A binder of bacterial thioredoxin faces a mixed chemical problem. Around the active site, an exposed tryptophan, a proline and a methionine offer nonpolar surface, while the neighbouring loops present backbone amides and charged side chains that are already well served by water. A binder has to cover the first kind of surface without stranding the second.

The target sequence was: MRVIQSIDRKGTQMSEHIIHVTDATFEAEVLKAAEPVLLDFWAPWCGPCKMIAPILDQLAQEWAGKVKVVKMNVDENQVVPAQFGIRSIPTLVVLKDGKVLANRSGALAKPQLEAFVNASING

The starting design, a helical minibinder of 66 residues, was: DYFREEFRKLSKEELKELLKEMAEEYGPEYYEFFVEQFGDDDGDEIHEVLVEFVYSYYYYRYKYLQ

In silico complex, binder last:
């Protein structure tokens, strides 16, 4: 209900397709997601993270219903990043049916990010 | 912050070498992304971008992997 009310008050926003997950919501939103998940580990102080944020916003909209784009702030959440062995940010992880298909560190331009996700799902 | 300021003291050439070393670890696309977005220009903006890329890598390790 809160999400619906927020959307109604603000109208259409690009970021409404990005789901921000926490250690507490990770299982439900990521591991148990029906569609493949693109997970971005990020932090507000991370310049390259901020550079790919608009690209992720675009992909989340384009892939609505096909690939779920989620973000986890590593400053606010320490359990899942440690479990994933995150050693730098941004780190992008592709998951399907609760299983890690691929991961990579570093920023990517939109064509490379699309290729990474498509290869992970189809390979 | 102090950690970022230390990287600002490095030249563009020194920062590019660090970025290339990081790309050897993570794959050539990491450096290619930088070149595609910013090129090899000599402006002050490119130096700050280099600082941000290198800083993000080392600061995460400092803060969470120590």
């Amino acid at each position: 209900m809160r999400v619906i009310q927020s959307i109604d008050r603000k109208g259409t926003q690009m970021s409404e397709h990005i789901i921000h997950v926490t250690d507490a919501t990770f299982e439900a939103e990521v591991l148990k997601a029906a569609e493949p998940v693109l997970l971005d580990f990020w932090a507000p102080w991370c310049g390259p993270c901020k550079m790919i944020a608009p690209i992720l916003d675009q992909l989340a909209q384009e892939w609505a219903g096909k690939v779920k784009v989620v973000k986890m702030n590593v400053d606010e959440n320490q359990v899942v990043p440690a479990q994933f062995g995150i050693r730098s940010i941004p780190t992008l992880v592709v998951l399907k049916d609760g299983k890690v298909l691929a991961n990579r560190s570093g920023a990517l331009a939109k064509p490379q990010l699309e290729a990474f996700v498509n290869a992970s799902i189809n390979g | 912050d102090y950690f970022r300021e230390e990287f600002r003291k490095l030249s563009k050439e020194e920062l590019k070498e660090l970025l290339k070393e990081m790309a050897e670890e993570y794959g050539p696309e990491y450096y290619e992304f930088f070149v595609e977005q910013f090129g090899d220009d000599d402006g002050d903006e490119i130096h700050e971008v280099l600082v941000e890329f290198v800083y993000s890598y080392y600061y995460y390790r400092y803060k969470y992997l120590q």

All structures and effects on binding described here were computed, not measured.

The first candidate combined the binder edits Glu52→Asp and Ser56→Thr, and the predicted outcome for engagement of the target was a loss. Both residues sat in helix 4. Asp52 rested against the target's Gly47, which the glutamate had only grazed. Thr56 kept the serine's hydrogen bond to that glycine's backbone and added packing on target Trp45. Elsewhere, binder Glu29 lost its salt bridge to target Arg104, which may have outweighed these gains. The starting design remained the running best.

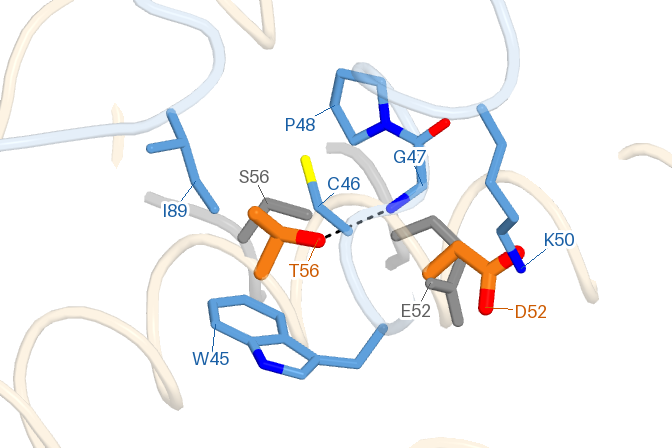
Ser56→Thr and Glu52→Asp, with old side chains in gray, new ones in orange, and target residues including Trp45, Gly47 and Pro48 in blue. Here and below, any dashes link polar atoms that lie close in one sampled model; the description keeps to bonds found in a majority of the models.

All told, the Tyr26→Lys, Phe33→Leu and Tyr60→His candidate was predicted to bind far more weakly. Tyr26 had hydrogen-bonded to target Ser88, Phe33 had covered target Ile52 and Ala107 through Ala109, and Tyr60 had lain between the target's Trp45 and its Ile86 to Ile89 loop. The candidate could not be placed reliably, so loss of aromatic packing was only a plausible explanation.

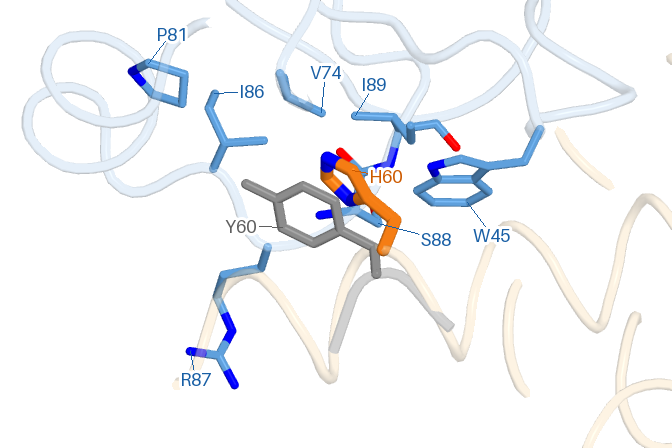
Tyr60→His laid onto the earlier pose, near target Trp45, Val74 and Ile86 through Ile89.

Against a candidate carrying Tyr30→Gln, Glu52→Phe and Phe53→Ile, the running best was predicted to be the better binder. The ring of Tyr30 had lain on target Gly106, and that of Phe53 on target Pro48 and Met51. The new arrangement was uncertain, but a ring at the peripheral position 52 apparently did not make up for those removed.

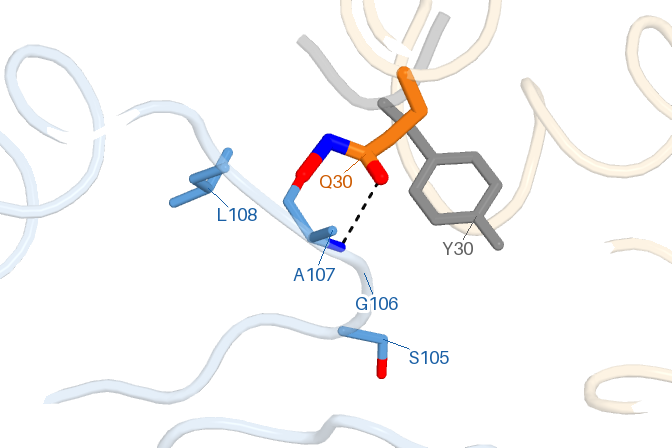
Tyr30→Gln beside target Ser105 through Leu108.

What Phe33→Leu, Val49→Ile and Tyr59→Thr did to modelled binding was weaken it greatly. Val49 had only skimmed target Met51, whereas Phe33 had packed around target Leu108 and Tyr59 on target Trp45. Smaller side chains would probably cover those surfaces less well, though no trustworthy structure emerged to show it.

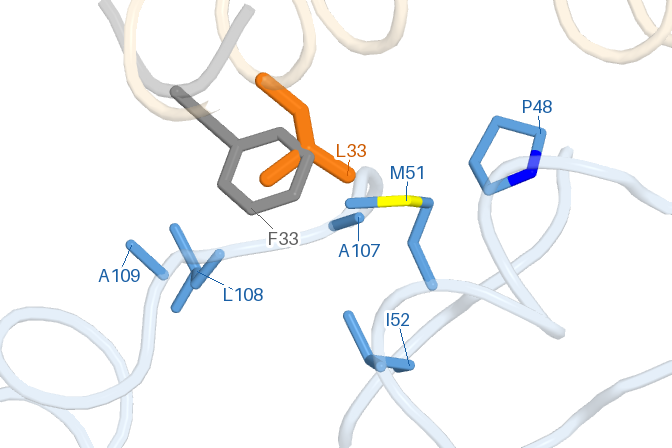
Phe33→Leu near target Met51, Ile52 and Ala107 through Ala109.

Arg4→Glu, Phe38→Tyr and Tyr64→Ala sharply weakened predicted binding. Arg4 had hydrogen-bonded to the backbone of target Trp45, Phe38 had touched target Met51, and Tyr64 had hydrogen-bonded to the target's Asp75 and Val74 backbone. Glutamate cannot donate a hydrogen bond as arginine does, and alanine has neither ring nor hydroxyl, but with the complex unresolved the blame could not be divided.

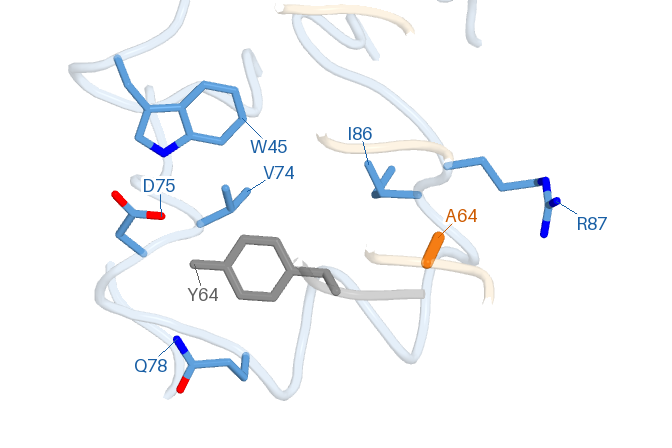
Tyr64→Ala laid onto the earlier pose, near target Val74, Asp75 and Gln78.

For Tyr30→Gln, Val49→Asp and Arg61→Tyr, the computed outcome was a loss. Gln30 gained a hydrogen bond to the backbone of target Ala107, and Tyr61 removed a positive charge from beside target Arg87. However, Asp49 found no lasting partner, and the binder lost its Arg4 and Tyr55 contacts with target Trp45. A charge introduced near the target's nonpolar Met51 may have cancelled otherwise reasonable changes.

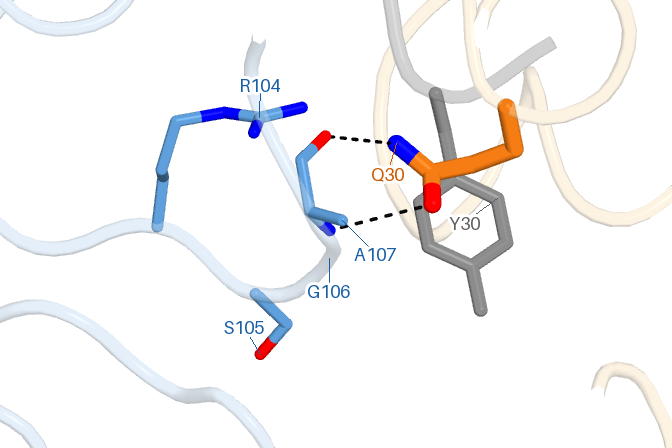
Tyr30→Gln beside target Arg104 through Ala107.

Overall, the Tyr26→Ile, Tyr57→Leu and Arg61→Val candidate was expected to bind far more weakly. Both tyrosines had contacted target Ser88, and their aliphatic replacements offered no side-chain hydrogen bonding to that polar spot. Relieving the repulsion between binder Arg61 and target Arg87 seemed insufficient, although the new contacts could not be established.

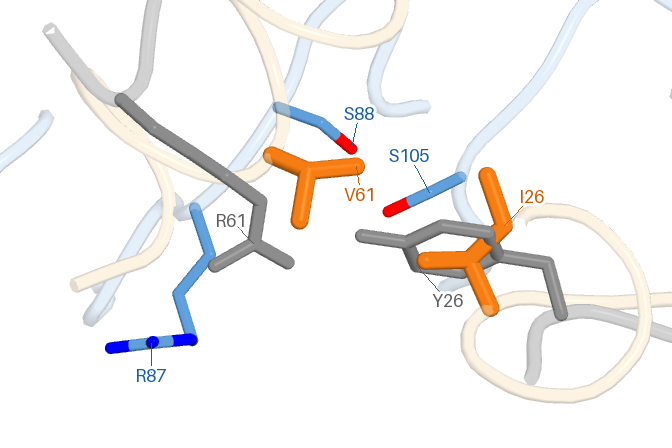
Tyr26→Ile and Arg61→Val laid onto the earlier pose, near target Arg87, Ser88 and Ser105.

Set beside Tyr30→Asn, Phe53→Leu and Ser56→Ile, the running best was by far the better predicted binder. Ser56 had fitted against the target's Cys46 and Pro48 while hydrogen-bonding to the backbone between them. Isoleucine is bulkier and lacks a hydroxyl, so crowding was one possible cause and the missing rings another. The candidate's position was too uncertain to decide.

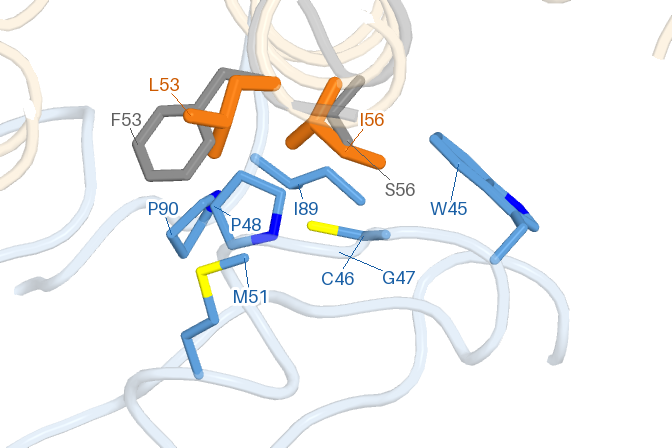
Ser56→Ile and Phe53→Leu laid onto the earlier pose, near target Cys46, Gly47, Pro48 and Met51.

What Pro28→Gly and Tyr60→Phe did to predicted binding was strengthen it greatly. Phe60 kept its packing on the target's Trp45 and Ile86 through Ile89, giving up the tyrosine's contact with target Val74 and its hydrogen bond to the backbone of target Ile86. Gly28, in the loop between helices 2 and 3, only brushed the target. Nearby, however, binder Glu25 now held target Arg87 through a salt bridge and a hydrogen bond from its own backbone, and binder Tyr26 packed on the same arginine.

Glycine permits backbone angles that proline forbids and may have let the loop settle, while removing the hydroxyl may have let the ring sit differently. Neither edit was tested alone. Both were carried forward in the new running best.

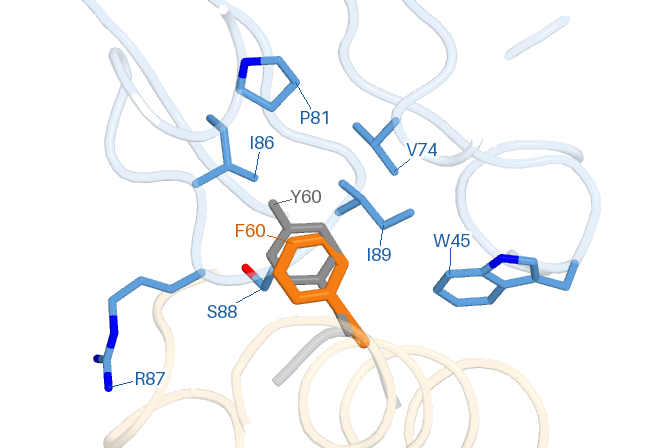
Tyr60→Phe among target Trp45, Val74 and Ile86 through Ile89.

Phe3→Met, Tyr30→Glu and Phe60→Tyr greatly weakened computed binding. Met3 stayed off the target, Glu30 packed where the tyrosine had, and Tyr60 recovered its hydrogen bond to target Ile86. Yet the backbones of binder Glu25, Tyr26 and Glu29 lost their hydrogen bonds to target Arg87, Ser88 and Ser105, respectively. A local gain thus came with the loss of a wider network.

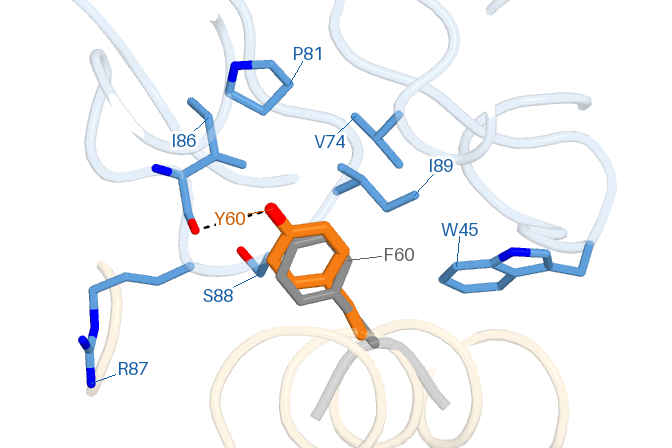
Phe60→Tyr near target Trp45, Ile86 and Arg87.

The predicted outcome of Val35→Leu and Leu50→Ala was a large loss. Neither position had a lasting contact with the target before or after, yet the same backbone network from binder Glu25, Tyr26 and Glu29 disappeared. The edits may have changed how helices 3 and 4 packed within the binder, displacing the surface it presented.

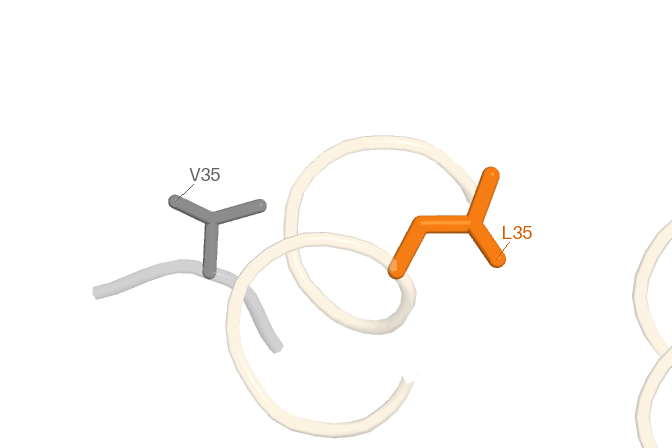
Val35→Leu, with the old binder laid onto the new pose and no target residue close enough to draw.

Taken as a whole, the Phe33→Tyr, Lys63→Arg and Tyr64→Met candidate was modelled as binding far more weakly. Phe33 had faced the target's nonpolar Met51 and Leu108, where a hydroxyl could be costly to bury. Lys63 and Tyr64 had both engaged target Asp75, a role that arginine might keep but methionine would fill poorly. No dependable structure was available to check either idea.

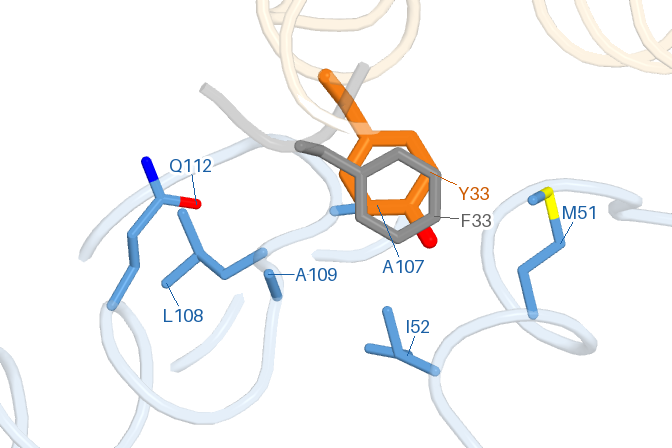
Phe33→Tyr near target Met51, Ile52 and Ala107 through Ala109.

Compared with Glu36→Gln, Glu52→Tyr and Phe60→Tyr, the running best was expected to be much the better binder. Tyr52 gained packing on target Trp45 through Gly47 and a hydrogen bond to target Lys50, while Gln36 loosened from target Ala109. Tyr60 again bonded to target Ile86, and binder Glu25 let go of target Arg87. The added contacts apparently mattered less than those lost.

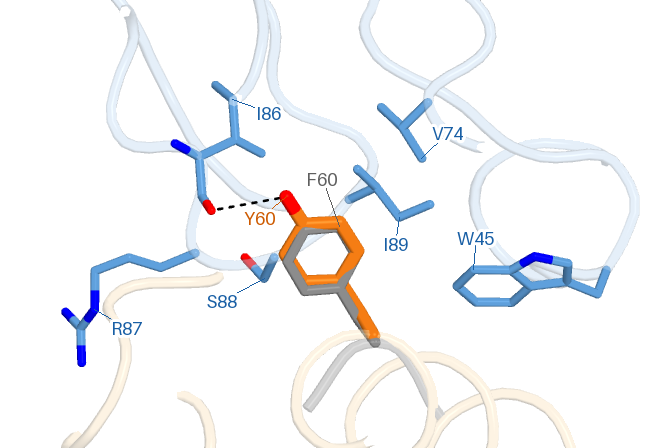
Phe60→Tyr beside target Trp45, Val74 and Ile86 through Ile89.

The effect of Met22→Ile, Gly28→Pro and Phe60→Tyr on predicted binding was to weaken it severely. Apart from Ile22, which made no steady contact with the target, this was the starting sequence again. Binder Tyr26 returned to target Ser88 and Ser105, and both it and Glu25 released target Arg87. That supported a link between the Gly28 and Phe60 pair and the hold on the arginine, without separating their roles.

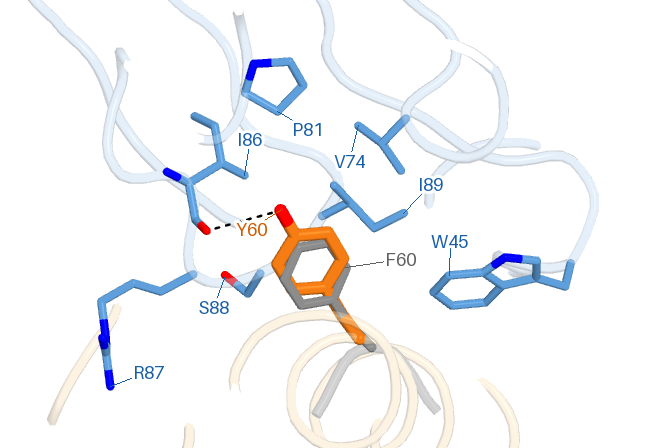
Phe60→Tyr with target Trp45, Pro81, Ile86 and Arg87.

Glu25→Trp, Gly27→Ser and Tyr59→Val greatly weakened modelled binding. Val59 still reached target Trp45, but Trp25 lost the glutamate's hold on target Arg87, and Ser27 lost the hydrogen bond from the glycine's backbone to target Ser88. The segment may have needed both its negative charge and a turn that glycine makes easily.

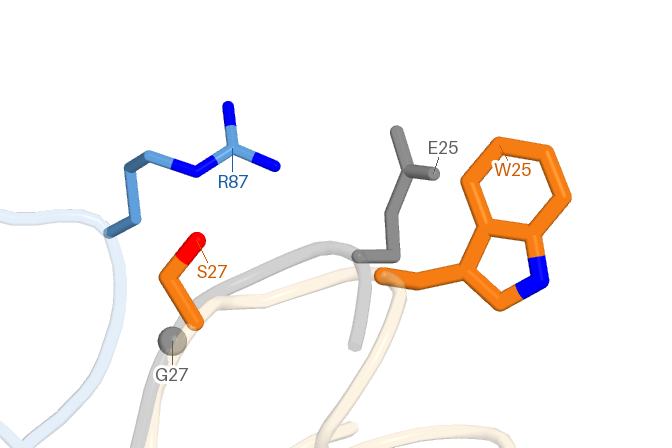
Glu25→Trp and Gly27→Ser with target Arg87.

For Glu36→Tyr, Phe53→Val and Tyr55→Val, the computed result was a large loss. Phe53 had spanned target Pro48, Met51 and Ala107, whereas valine reached only the proline. Val55 lost a faint contact with target Trp45, and position 36 shifted from target Ala109 to Gln112. The backbone network around the binder's loop also broke, perhaps because a poorly filled centre let the binder tilt.

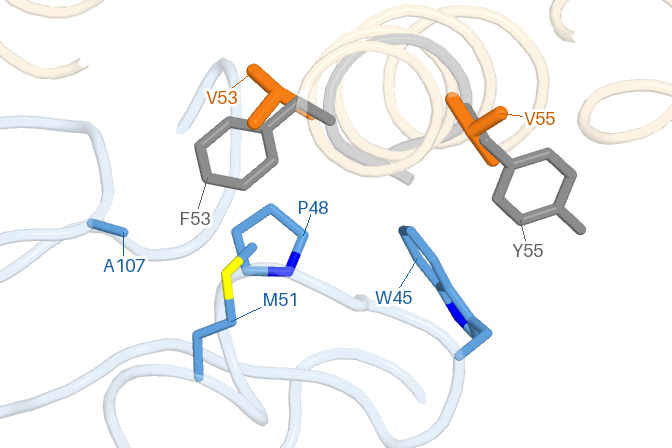
Phe53→Val and Tyr55→Val near target Trp45, Pro48, Met51 and Ala107.

All told, the Phe3→Met, Tyr30→Asp and Ile46→Ala candidate was predicted to bind more strongly. Asp30, in helix 3, stayed against target Gly106 and added a hydrogen bond to the backbone of target Ala107. A short carboxylate is well suited to an exposed backbone NH, and the longer glutamate had made no such bond. Gln30 had made one in a losing candidate, however, so the bond alone guaranteed nothing.

Met3 and Ala46 had no lasting target contacts but may have acted through the fold, since binder Phe38 and Tyr55 regained their packing on target Met51 and Trp45, respectively. All three edits passed into the running best.

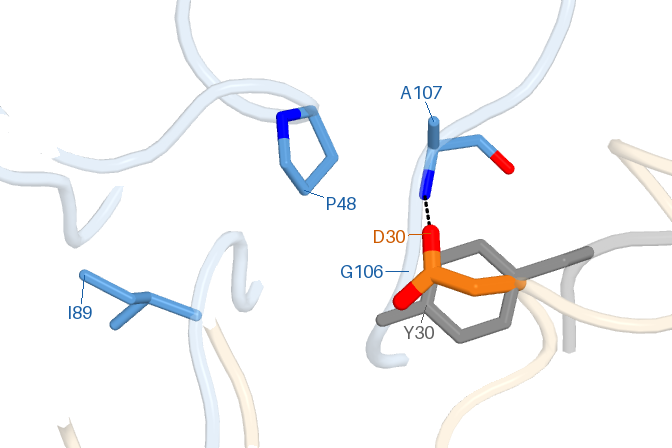
Tyr30→Asp among target Pro48, Ile89, Gly106 and Ala107.

Against Met3→Phe, Tyr26→Asn and Phe60→Tyr, the running best was predicted to bind far better. Position 3 remained off the interface, and Asn26 gave up the tyrosine's packing on target Arg87, merely grazing target Ser88 and Ser105. Once more Tyr60 bonded to target Ile86 while the backbone of binder Glu25 lost its bond to the arginine.

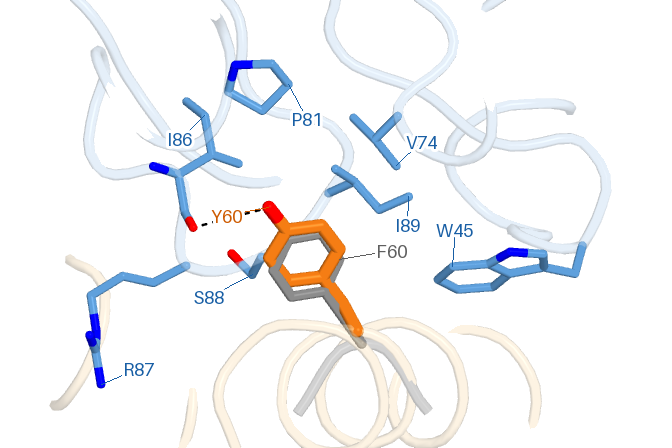
Phe60→Tyr near target Trp45, Val74, Ile86 and Arg87.

What Phe33→Ile and Val49→Phe did to computed binding was weaken it greatly. Ile33 kept to target Ala107 and Leu108 but no longer reached target Met51. Phe49 covered that methionine instead, yet binder Glu29 and Asp30 lost contacts with target Ser105 and Gly106. Covering the same residue from another helix apparently did not preserve the fit of helix 3.

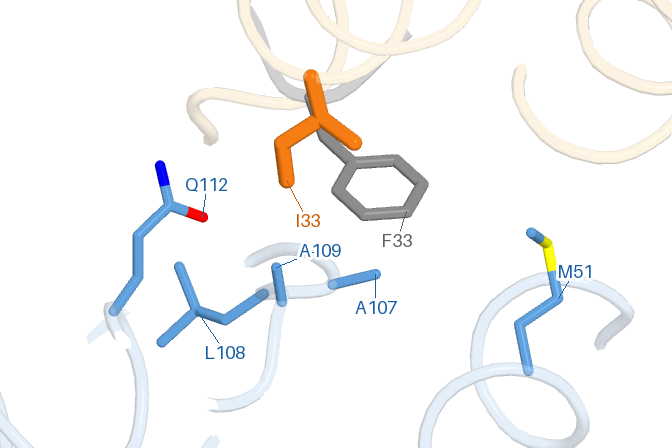
Phe33→Ile beside target Met51 and Ala107 through Ala109.

The best design overall carried Phe3→Met, Pro28→Gly, Tyr30→Asp, Ile46→Ala and Tyr60→Phe. It was predicted to bind far more strongly than the start, and its interface was modelled with confidence.

Its sequence was: DYMREEFRKLSKEELKELLKEMAEEYGGEDYEFFVEQFGDDDGDEAHEVLVEFVYSYYYFRYKYLQ

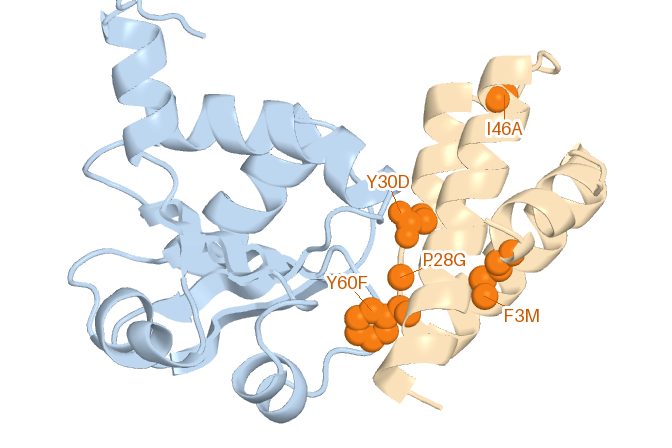
The whole final complex, with the target in pale blue, the binder in pale orange and the side chains that differ from the start as orange spheres.

For this target, the predictions favored an aromatic centre with well-placed polar contacts around it. Binder Phe33 and Phe53 covered the patch around target Met51 and Ala107, while Tyr55, Tyr59 and Phe60 gathered on target Trp45. The small, polar Ser56 fitted against target Pro48 and bonded to the backbone of target Ile89. At the edges, binder Glu25 and Tyr26 held target Arg87, Glu29 paired with target Arg104, and Lys63 and Tyr64 met target Asp75. The favored design also had glycines at loop positions 27 and 28, and a short hydrogen-bond acceptor, aspartate, at 30.

The predictions disfavored candidates that replaced the binder's phenylalanines at 33 or 53, removed its tyrosines at 26, 59 or 64, enlarged Ser56, or altered Val35 and Leu50 together. Every candidate that restored Tyr60 also fared far worse and loosened the hold on target Arg87, despite regaining a hydrogen bond. Because the edits always came in groups, these preferences remained inferences, but together they favored keeping the central rings snug and avoiding new contacts that came at the expense of the network around the target's Arg87.